# Substitutions in an antibody Fv against a Flavobacteriales sorting domain protein

The target is a secretion system C-terminal sorting domain-containing protein from Flavobacteriales, or possibly one domain of it.

Target sequence: MKHFILFISFLIFTLGTASAQSRFDQDKGSISIYPNPTSATFTIKFDNPSKASSVSIYSIIGNEVMSKKLDGSSKMNFNVQGLKKGKYIVRVFNEDGTTETQSLIKN

Starting Fv: VH: QVQLVQSGAEVKKPGASVKVSCKASGYTSAHLVINWVRQAPGQGLEWMGDIKPANGDTQYDKKFQGRVTMTRDTSISTAYMELSRLRSDDTAVYYCARSVRDGDQLSTLLVWGQGTTVTVSS VL: DIQMTQSPSFLSASVGDRVTITCRASQGIDPFLAWYQQKPEKAPKRLIYAAHGLASGVPSRFSGSGSGTEFTLTISSLQPEDFATYYCQQYRSYPLTFGQGTKLEIK

Predicted structure:
Amino acid sequence: MKHFILFISFLIFTLGTASAQSRFDQDKGSISIYPNPTSATFTIKFDNPSKASSVSIYSIIGNEVMSKKLDGSSKMNFNVQGLKKGKYIVRVFNEDGTTETQSLIKN
Amino acid sequence: QVQLVQSGAEVKKPGASVKVSCKASGYTSAHLVINWVRQAPGQGLEWMGDIKPANGDTQYDKKFQGRVTMTRDTSISTAYMELSRLRSDDTAVYYCARSVRDGDQLSTLLVWGQGTTVTVSS
Amino acid sequence: DIQMTQSPSFLSASVGDRVTITCRASQGIDPFLAWYQQKPEKAPKRLIYAAHGLASGVPSRFSGSGSGTEFTLTISSLQPEDFATYYCQQYRSYPLTFGQGTKLEIK
Repeated sequence: MKHFILFISFLIFTLGTASAQSRFDQDKGSISIYPNPTSATFTIKFDNPSKASSVSIYSIIGNEVMSKKLDGSSKMNFNVQGLKKGKYIVRVFNEDGTTETQSLIKN
Repeated sequence: QVQLVQSGAEVKKPGASVKVSCKASGYTSAHLVINWVRQAPGQGLEWMGDIKPANGDTQYDKKFQGRVTMTRDTSISTAYMELSRLRSDDTAVYYCARSVRDGDQLSTLLVWGQGTTVTVSS
Repeated sequence: DIQMTQSPSFLSASVGDRVTITCRASQGIDPFLAWYQQKPEKAPKRLIYAAHGLASGVPSRFSGSGSGTEFTLTISSLQPEDFATYYCQQYRSYPLTFGQGTKLEIK
């Protein structure tokens, strides 16, 4: 089955039906954050949790206000009660060196 | 995990060309990028360019533009780097290295081939 | 082109020492900075991605830090197997560029 397990690499399986190209495309991280806006907490859901390594939250002027290493879970919760009201940038760092971003609005 | 396997050592005379191959055993990806990096004896690493095998798009360092050609054969998961009009200072180990590119975002060099020694001497 | 300058070019240290190697970019590149280790007669091996992320399988004694134009690689307790040449590399924009290398000798 290896093709359903999403072997994260470029691979032509002798018996696999899913192509290696599809696996890279499927393995590209995608994140959802909710609730957004938030008043106290939000959750990040990872489509491919094995690829992401850490998350940082930045103010709009670029100051890092929070960071957290990922534990491989498909979801992580963040307590942002202490952050001032405003817009923030949530950045996920992937092990390949790429990043993904989402805006967060704190009420 | 994917390995990159390169063709064997080459000895060339000045003015000749060399074509080095890099086979990505295991799989291919639409986001795969094959980079070429060389290292002269006792010297540092020098990026030469890259190719995206899915569509054949290339980027060359200005230093090699006009002498380097990067190609691929997707049917055998193989990338090629050809360097023409060789000079003695082209003597180096030539590495291929895998990265990914999604849109404009570049990645690190994740996996490296074993290197191909090219010696240019008269 | 973004120029990368490493210092020192050559470093001698004893087993157990804390070692730092610095890398400066000619313009801001954060977080798109990687560190590689190369042992004699071997291909380079990735140590650090995104300035601070530890690559899978790399010992925790290695760490990366820095932002903007100034970055460091730290080995917290030098081991005999850390004899190698170390390269920084920016991957913010083409052309990809490396520092000139730092050769680390043990003893």

The site spans strand residues Ser53, Ser54, Arg91, Phe93, Asn94 and Gly97 to Glu100, along with loop residues including Glu95 and Asp96. Binder residues carry H: (heavy chain) or L: (light chain), target residues have no prefix, and numbering is sequential along each chain. All structures and effects of substitutions are computed, not measured.

## L:Y91F

Does the L:Y91F variant show enhanced affinity over the starting design?

Prediction: No, greatly diminished. L:Tyr91 in CDR-L3 rests against Gly97 and hydrogen-bonds to its backbone. With phenylalanine, no reliable binding pose emerges. Since only the hydroxyl is removed, that hydrogen bond probably matters. The starting Fv remains the working design.

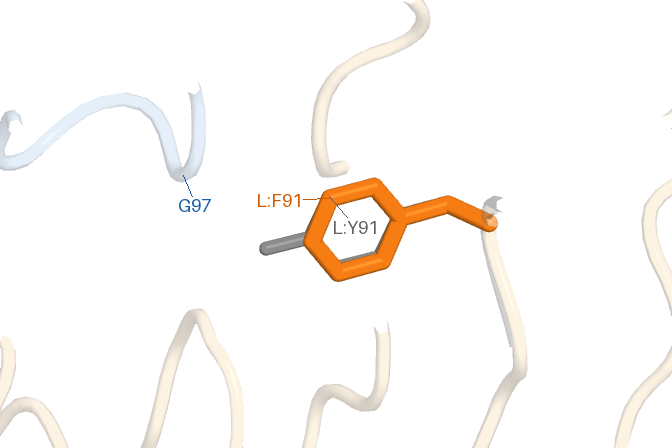
L:Y91F overlaid on the earlier pose beside Gly97, with the old side chain gray, the new one orange and the target blue. The close-ups each come from a single predicted structure, whose polar contacts are dashed; some don't hold up in repeat predictions, and the text doesn't count them.

## H:V100T and H:Q105K

Does H:V100T with H:Q105K favor or disfavor binding?

Prediction: It strongly disfavors binding. In CDR-H3, H:Val100 lies against Asp96, while H:Gln105 touches Thr98 and hydrogen-bonds to the Thr99 backbone. The variant adds polarity and charge here and cannot be placed with confidence. Neither substitution is kept.

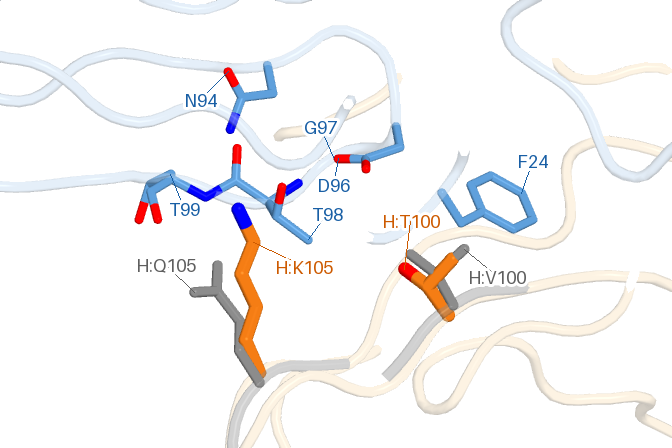
H:V100T and H:Q105K overlaid on the earlier pose, near Asp96, Thr98 and Thr99.

## H:T28H

Is the H:T28H variant a gain or a loss for binding?

Prediction: Seemingly a large loss. H:Thr28 in CDR-H1 has no consistent target contact, yet histidine leaves the pose uncertain. The contacts do not explain this, and threonine stays.

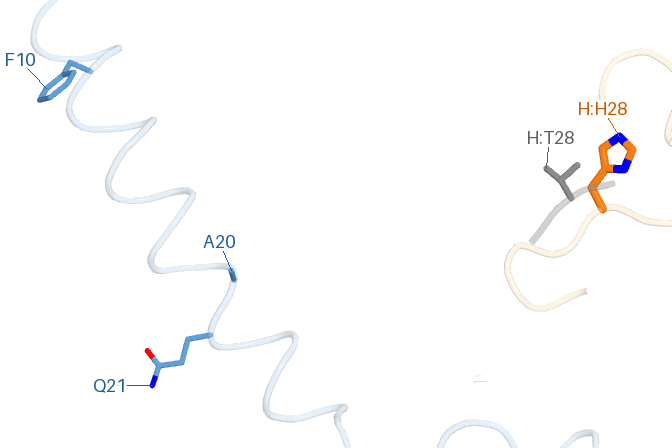
H:T28H with target residues Phe10, Ala20 and Gln21.

## H:A30Y

Would H:A30Y help or hurt the interaction with the target?

Prediction: Hurt, badly. H:Ala30, also in CDR-H1, makes no lasting contact, and the variant has no dependable pose. The much larger ring might disturb the loop, but no contact shows this. Alanine is retained.

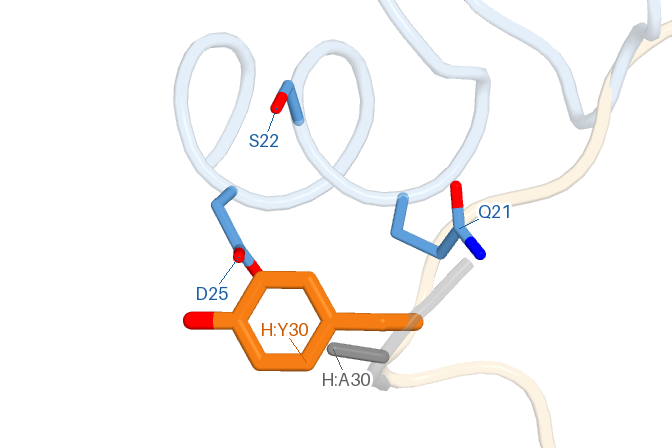
H:A30Y overlaid on the earlier pose, near Gln21, Ser22 and Asp25.

## H:G26W and H:T28Q

Does the variant with H:G26W and H:T28Q show enhanced affinity over the working design?

Prediction: No, sharply diminished. Neither original CDR-H1 residue steadily engages the target, and the variant's placement is unresolved. Replacing flexible glycine with tryptophan could strain the loop, though the two effects cannot be separated. Both substitutions are dropped.

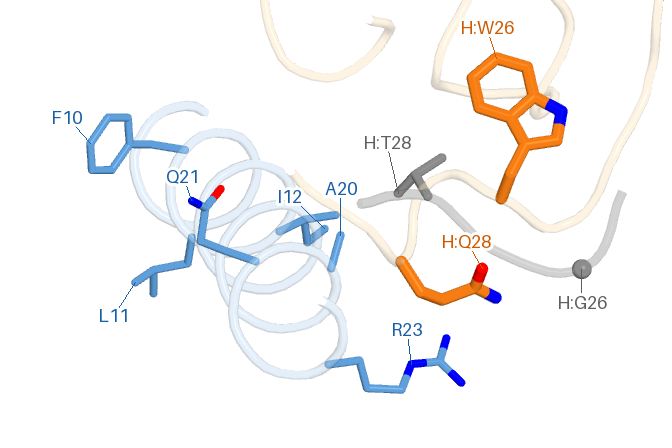
H:G26W and H:T28Q with target residues including Phe10, Leu11 and Gln21.

## H:Q105K

Does H:Q105K alone favor or disfavor binding?

Prediction: It disfavors binding. The neutral amide that bonds to the Thr99 backbone gives way to a longer, charged side chain, and no convincing pose results. The loss is smaller than when H:V100T accompanies it, suggesting that H:V100T does harm of its own. The working design is unchanged.

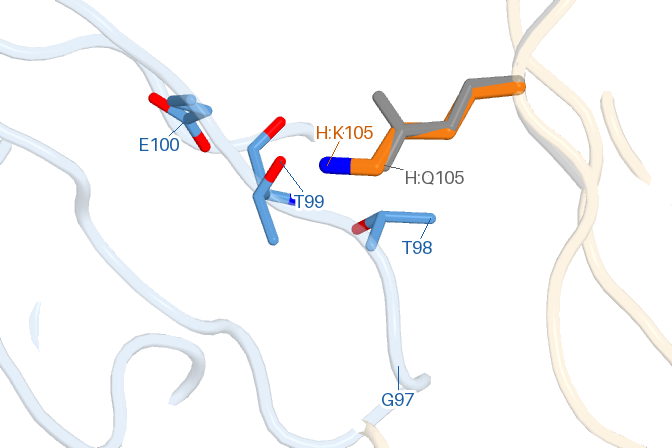
H:Q105K overlaid on the earlier pose, beside Gly97 to Glu100.

## H:D102Y and L:G53F

Is H:D102Y with L:G53F a gain or a loss for binding?

Prediction: Seemingly a gain. Neither original residue holds a target contact. Now H:Tyr102 in CDR-H3 lies against Lys51 and Thr98, and L:Phe53 in CDR-L2 meets Phe93. The pose shifts, separating L:Tyr49 from Asn94 and L:His52 from Phe93, and breaking the hydrogen bond from the L:Ser56 backbone to Glu95. The added aromatic packing plausibly outweighs these losses, although neither ring can be credited alone. This variant becomes the working design.

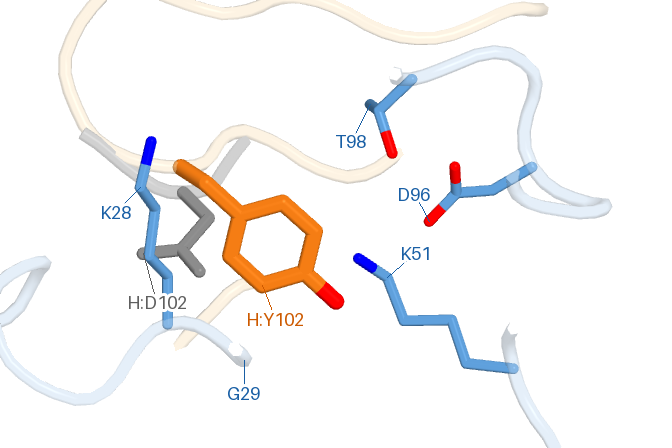
H:D102Y near Lys51, Asp96 and Thr98, with the old binder overlaid on the new pose.

## H:N55Y and L:P31G

Would H:N55Y with L:P31G help or hurt the interaction?

Prediction: Hurt. In CDR-H2, H:Tyr55 reaches Thr17, where asparagine had no regular partner. In CDR-L1, glycine gives up the light touch of L:Pro31 on Arg91 and Thr99, and the pose moves. A looser CDR-L1 may cost more than the new contact returns, but either substitution could be responsible. Neither is carried forward.

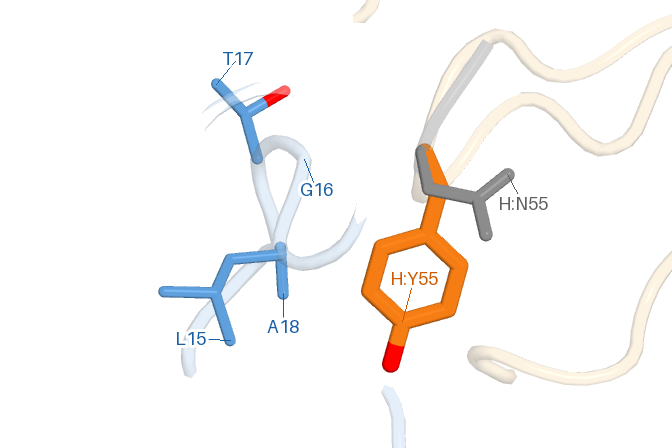
H:N55Y near Leu15 to Ala18, with the old binder overlaid on the new pose.

## H:L32D and H:Q105K

Does the variant with H:L32D and H:Q105K show enhanced affinity over the working design?

Prediction: Yes, enhanced. Position H:32 in CDR-H1 has no stable target contact before or after. H:Lys105 lies against Lys28 in place of glutamine's contacts with Thr98 and Thr99. As the pose shifts, H:Tyr102 leaves Lys51, settles against Pro49 and hydrogen-bonds to Ser50.

Because H:Q105K alone is unfavorable in the starting design, the gain may depend on H:L32D or on the aromatic residues now present. Both substitutions join the working design.

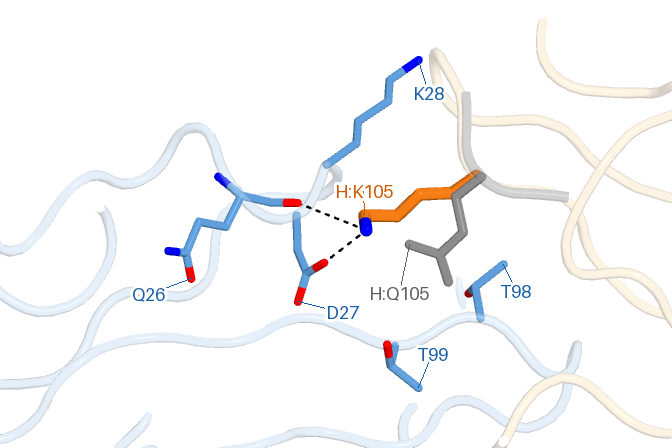
H:Q105K near Lys28, Thr98 and Thr99, with the old binder overlaid on the new pose.

## H:S107K

Does H:S107K favor or disfavor binding?

Prediction: It strongly disfavors binding. H:Ser107 in CDR-H3 sits against Asp96. Lysine offers a complementary charge, yet the variant finds no trustworthy pose. There is probably too little room for a long side chain, and serine stays.

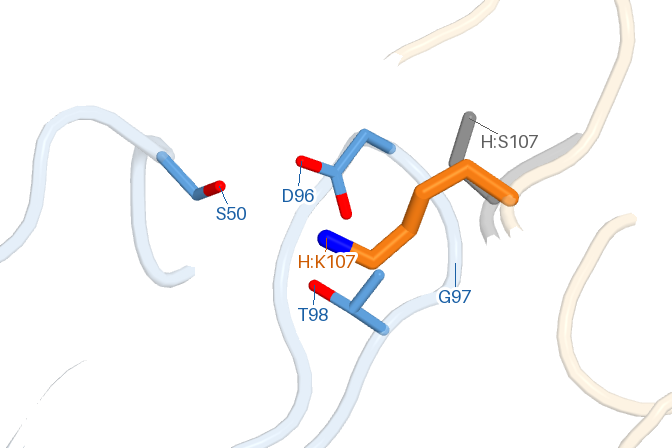
H:S107K overlaid on the earlier pose, near Ser50, Asp96 and Thr98.

## H:Y102W and H:S107R

Is H:Y102W with H:S107R a gain or a loss for binding?

Prediction: Seemingly a heavy loss. H:Tyr102 contacts Lys28, Pro49, Ser50 and Thr98, with a hydrogen bond to Ser50, and the larger tryptophan may not fit there. Arginine at H:107 could crowd Asp96, as suspected for lysine. The pose is too uncertain to settle either point, and both substitutions are set aside.

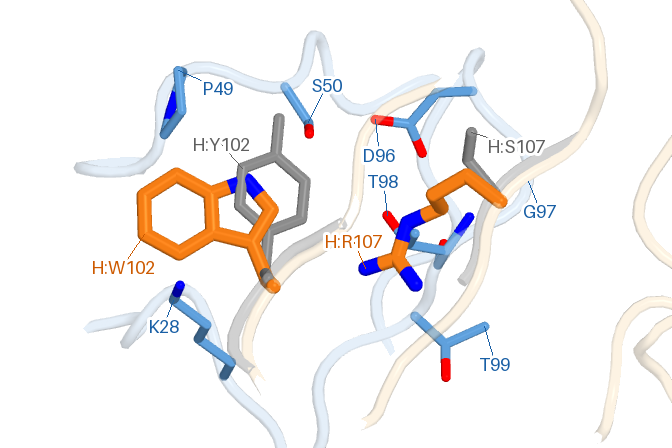
H:Y102W and H:S107R overlaid on the earlier pose, near Pro49, Ser50 and Asp96.

## L:P31V

Would L:P31V help or hurt the interaction?

Prediction: Help. In the working design, L:Pro31 now presses against Arg91 and Phe93. Valine only grazes them, but neighboring L:Asp30 gains a salt bridge with Arg91. Releasing proline's backbone constraint may let the loop bring these charges together. L:P31V is carried forward.

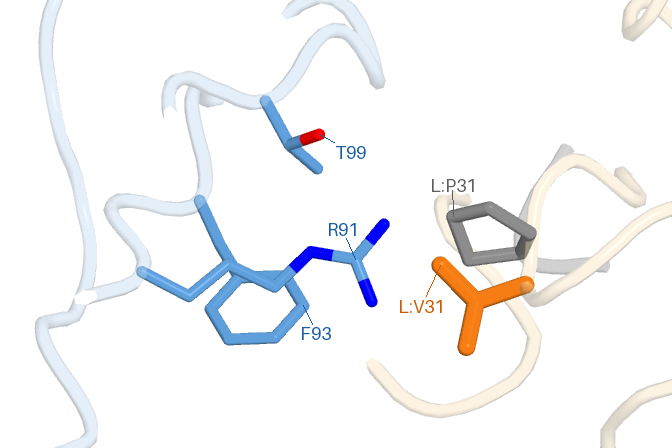
L:P31V with Arg91, Phe93 and Thr99.

## H:G103K and L:D30E

Does the variant with H:G103K and L:D30E show enhanced affinity over the working design?

Prediction: No, greatly diminished. H:Gly103 in CDR-H3 just brushes Asp27, whereas lysine hydrogen-bonds to the Gly29 backbone. L:Glu30 preserves the Arg91 salt bridge. The pose changes, bringing H:Tyr102 against Asn48 and H:Lys105 against Thr98 while H:Val100 loses Asp96. A disturbed fit around Asp96 may explain the loss, though neither substitution is tested alone. Both are discarded.

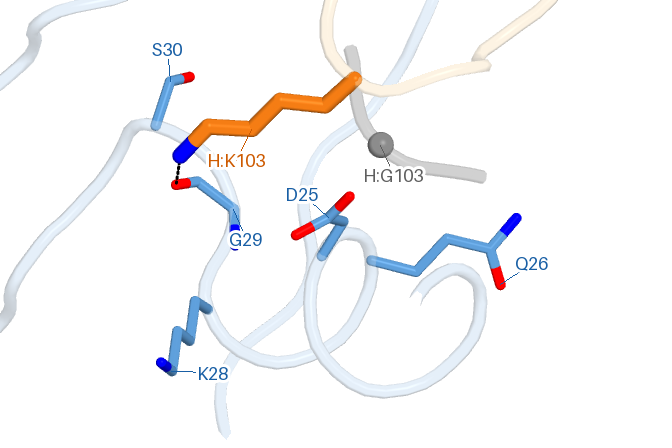
H:G103K with target residues including Lys28, Gly29 and Ser30.

## H:G103H and L:V31W

Does H:G103H with L:V31W favor or disfavor binding?

Prediction: It strongly disfavors binding. Both positions trade glancing contacts for fuller ones: H:His103 meets Gly29, and L:Trp31 covers Arg91, Phe93 and Thr99. However, the pose shifts and the salt bridge between L:Asp30 and Arg91 disappears. Bulk at either position may displace more useful interactions. The working design stands.

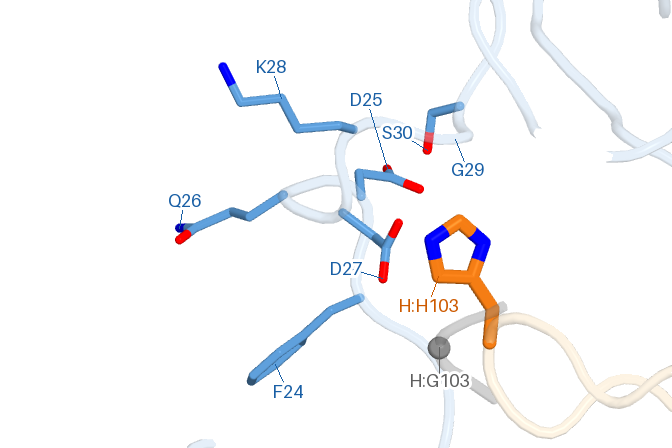
H:G103H with the target stretch from Phe24 to Ser30.

## L:F32N and L:F53I

Is L:F32N with L:F53I a gain or a loss for binding?

Prediction: Seemingly a large loss. L:Phe32 in CDR-L1 rests on Thr99, whereas asparagine merely skims Gly97. L:Ile53 keeps the contact with Phe93 but loses Ser54. L:Ala50 and L:His52 regain Phe93, apparently without making up for the missing aromatic surface. Each substitution's share is unknown, and neither is kept.

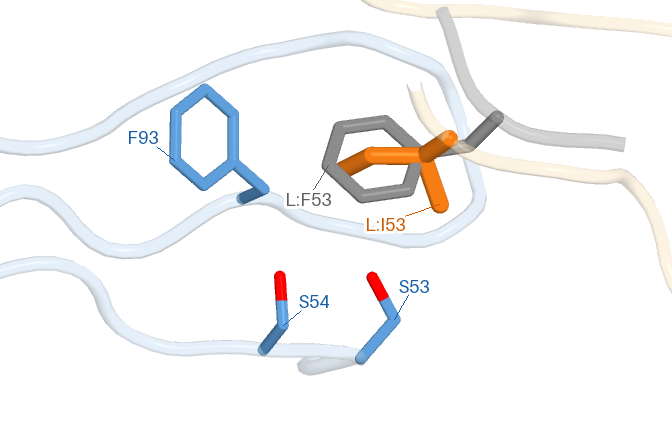
L:F53I with target residues Ser53, Ser54 and Phe93.

## What the target wants from a binder

The best design carries H:L32D, H:D102Y, H:Q105K, L:P31V and L:G53F. Its predicted binding is far better than the starting Fv's, and its interface is modelled with confidence.

Final Fv: VH: QVQLVQSGAEVKKPGASVKVSCKASGYTSAHDVINWVRQAPGQGLEWMGDIKPANGDTQYDKKFQGRVTMTRDTSISTAYMELSRLRSDDTAVYYCARSVRYGDKLSTLLVWGQGTTVTVSS VL: DIQMTQSPSFLSASVGDRVTITCRASQGIDVFLAWYQQKPEKAPKRLIYAAHFLASGVPSRFSGSGSGTEFTLTISSLQPEDFATYYCQQYRSYPLTFGQGTKLEIK

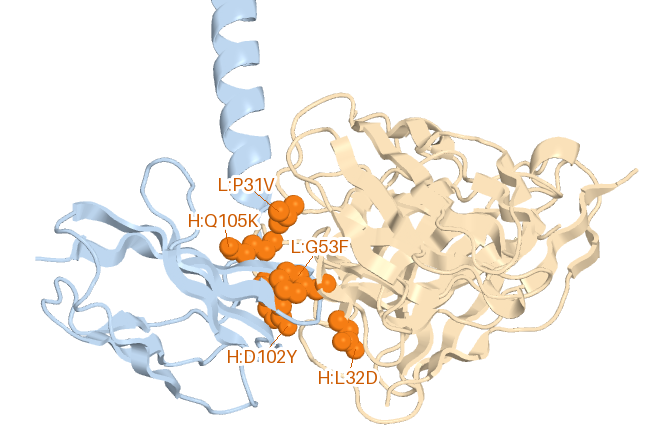
The whole final complex, with the target pale blue, the binder pale orange and side chains that differ from the start as orange spheres.

The predictions favor a close fit around Glu95, Asp96 and Gly97. H:Val100, H:Ser107 and H:Leu110 surround Asp96 with uncharged side chains. The target's backbone takes hydrogen bonds from L:Arg46 at Glu95, H:Thr108 at Asp96 and L:Tyr91 at Gly97.

They also favor aromatic residues around this center. H:Tyr102 lies among Lys28, Pro49, Ser50 and Thr98, and hydrogen-bonds to Asp96 in the final model. L:Phe53 covers Ser54 and Phe93, L:Phe32 meets Thr99, and L:Tyr49 bonds to Ser53 while touching Glu95 and Gly97. H:His31 rests on Asp27 and Pro49.

Nearby, acidic L:Asp30 pairs with Arg91, with valine preferred to proline at L:31. H:Lys105 bonds to the Thr99 backbone in the final model, but is favored only in combination with other substitutions.

The predictions argue most directly against removing the L:Tyr91 hydroxyl, placing a long basic side chain at H:107, or introducing H:T28H or H:A30Y. Paired substitutions also caution against enlarging H:Gly103 or replacing L:Phe32 and L:Phe53. Extra contacts appear to offer little when they disturb the fit at Asp96 or the salt bridge to Arg91.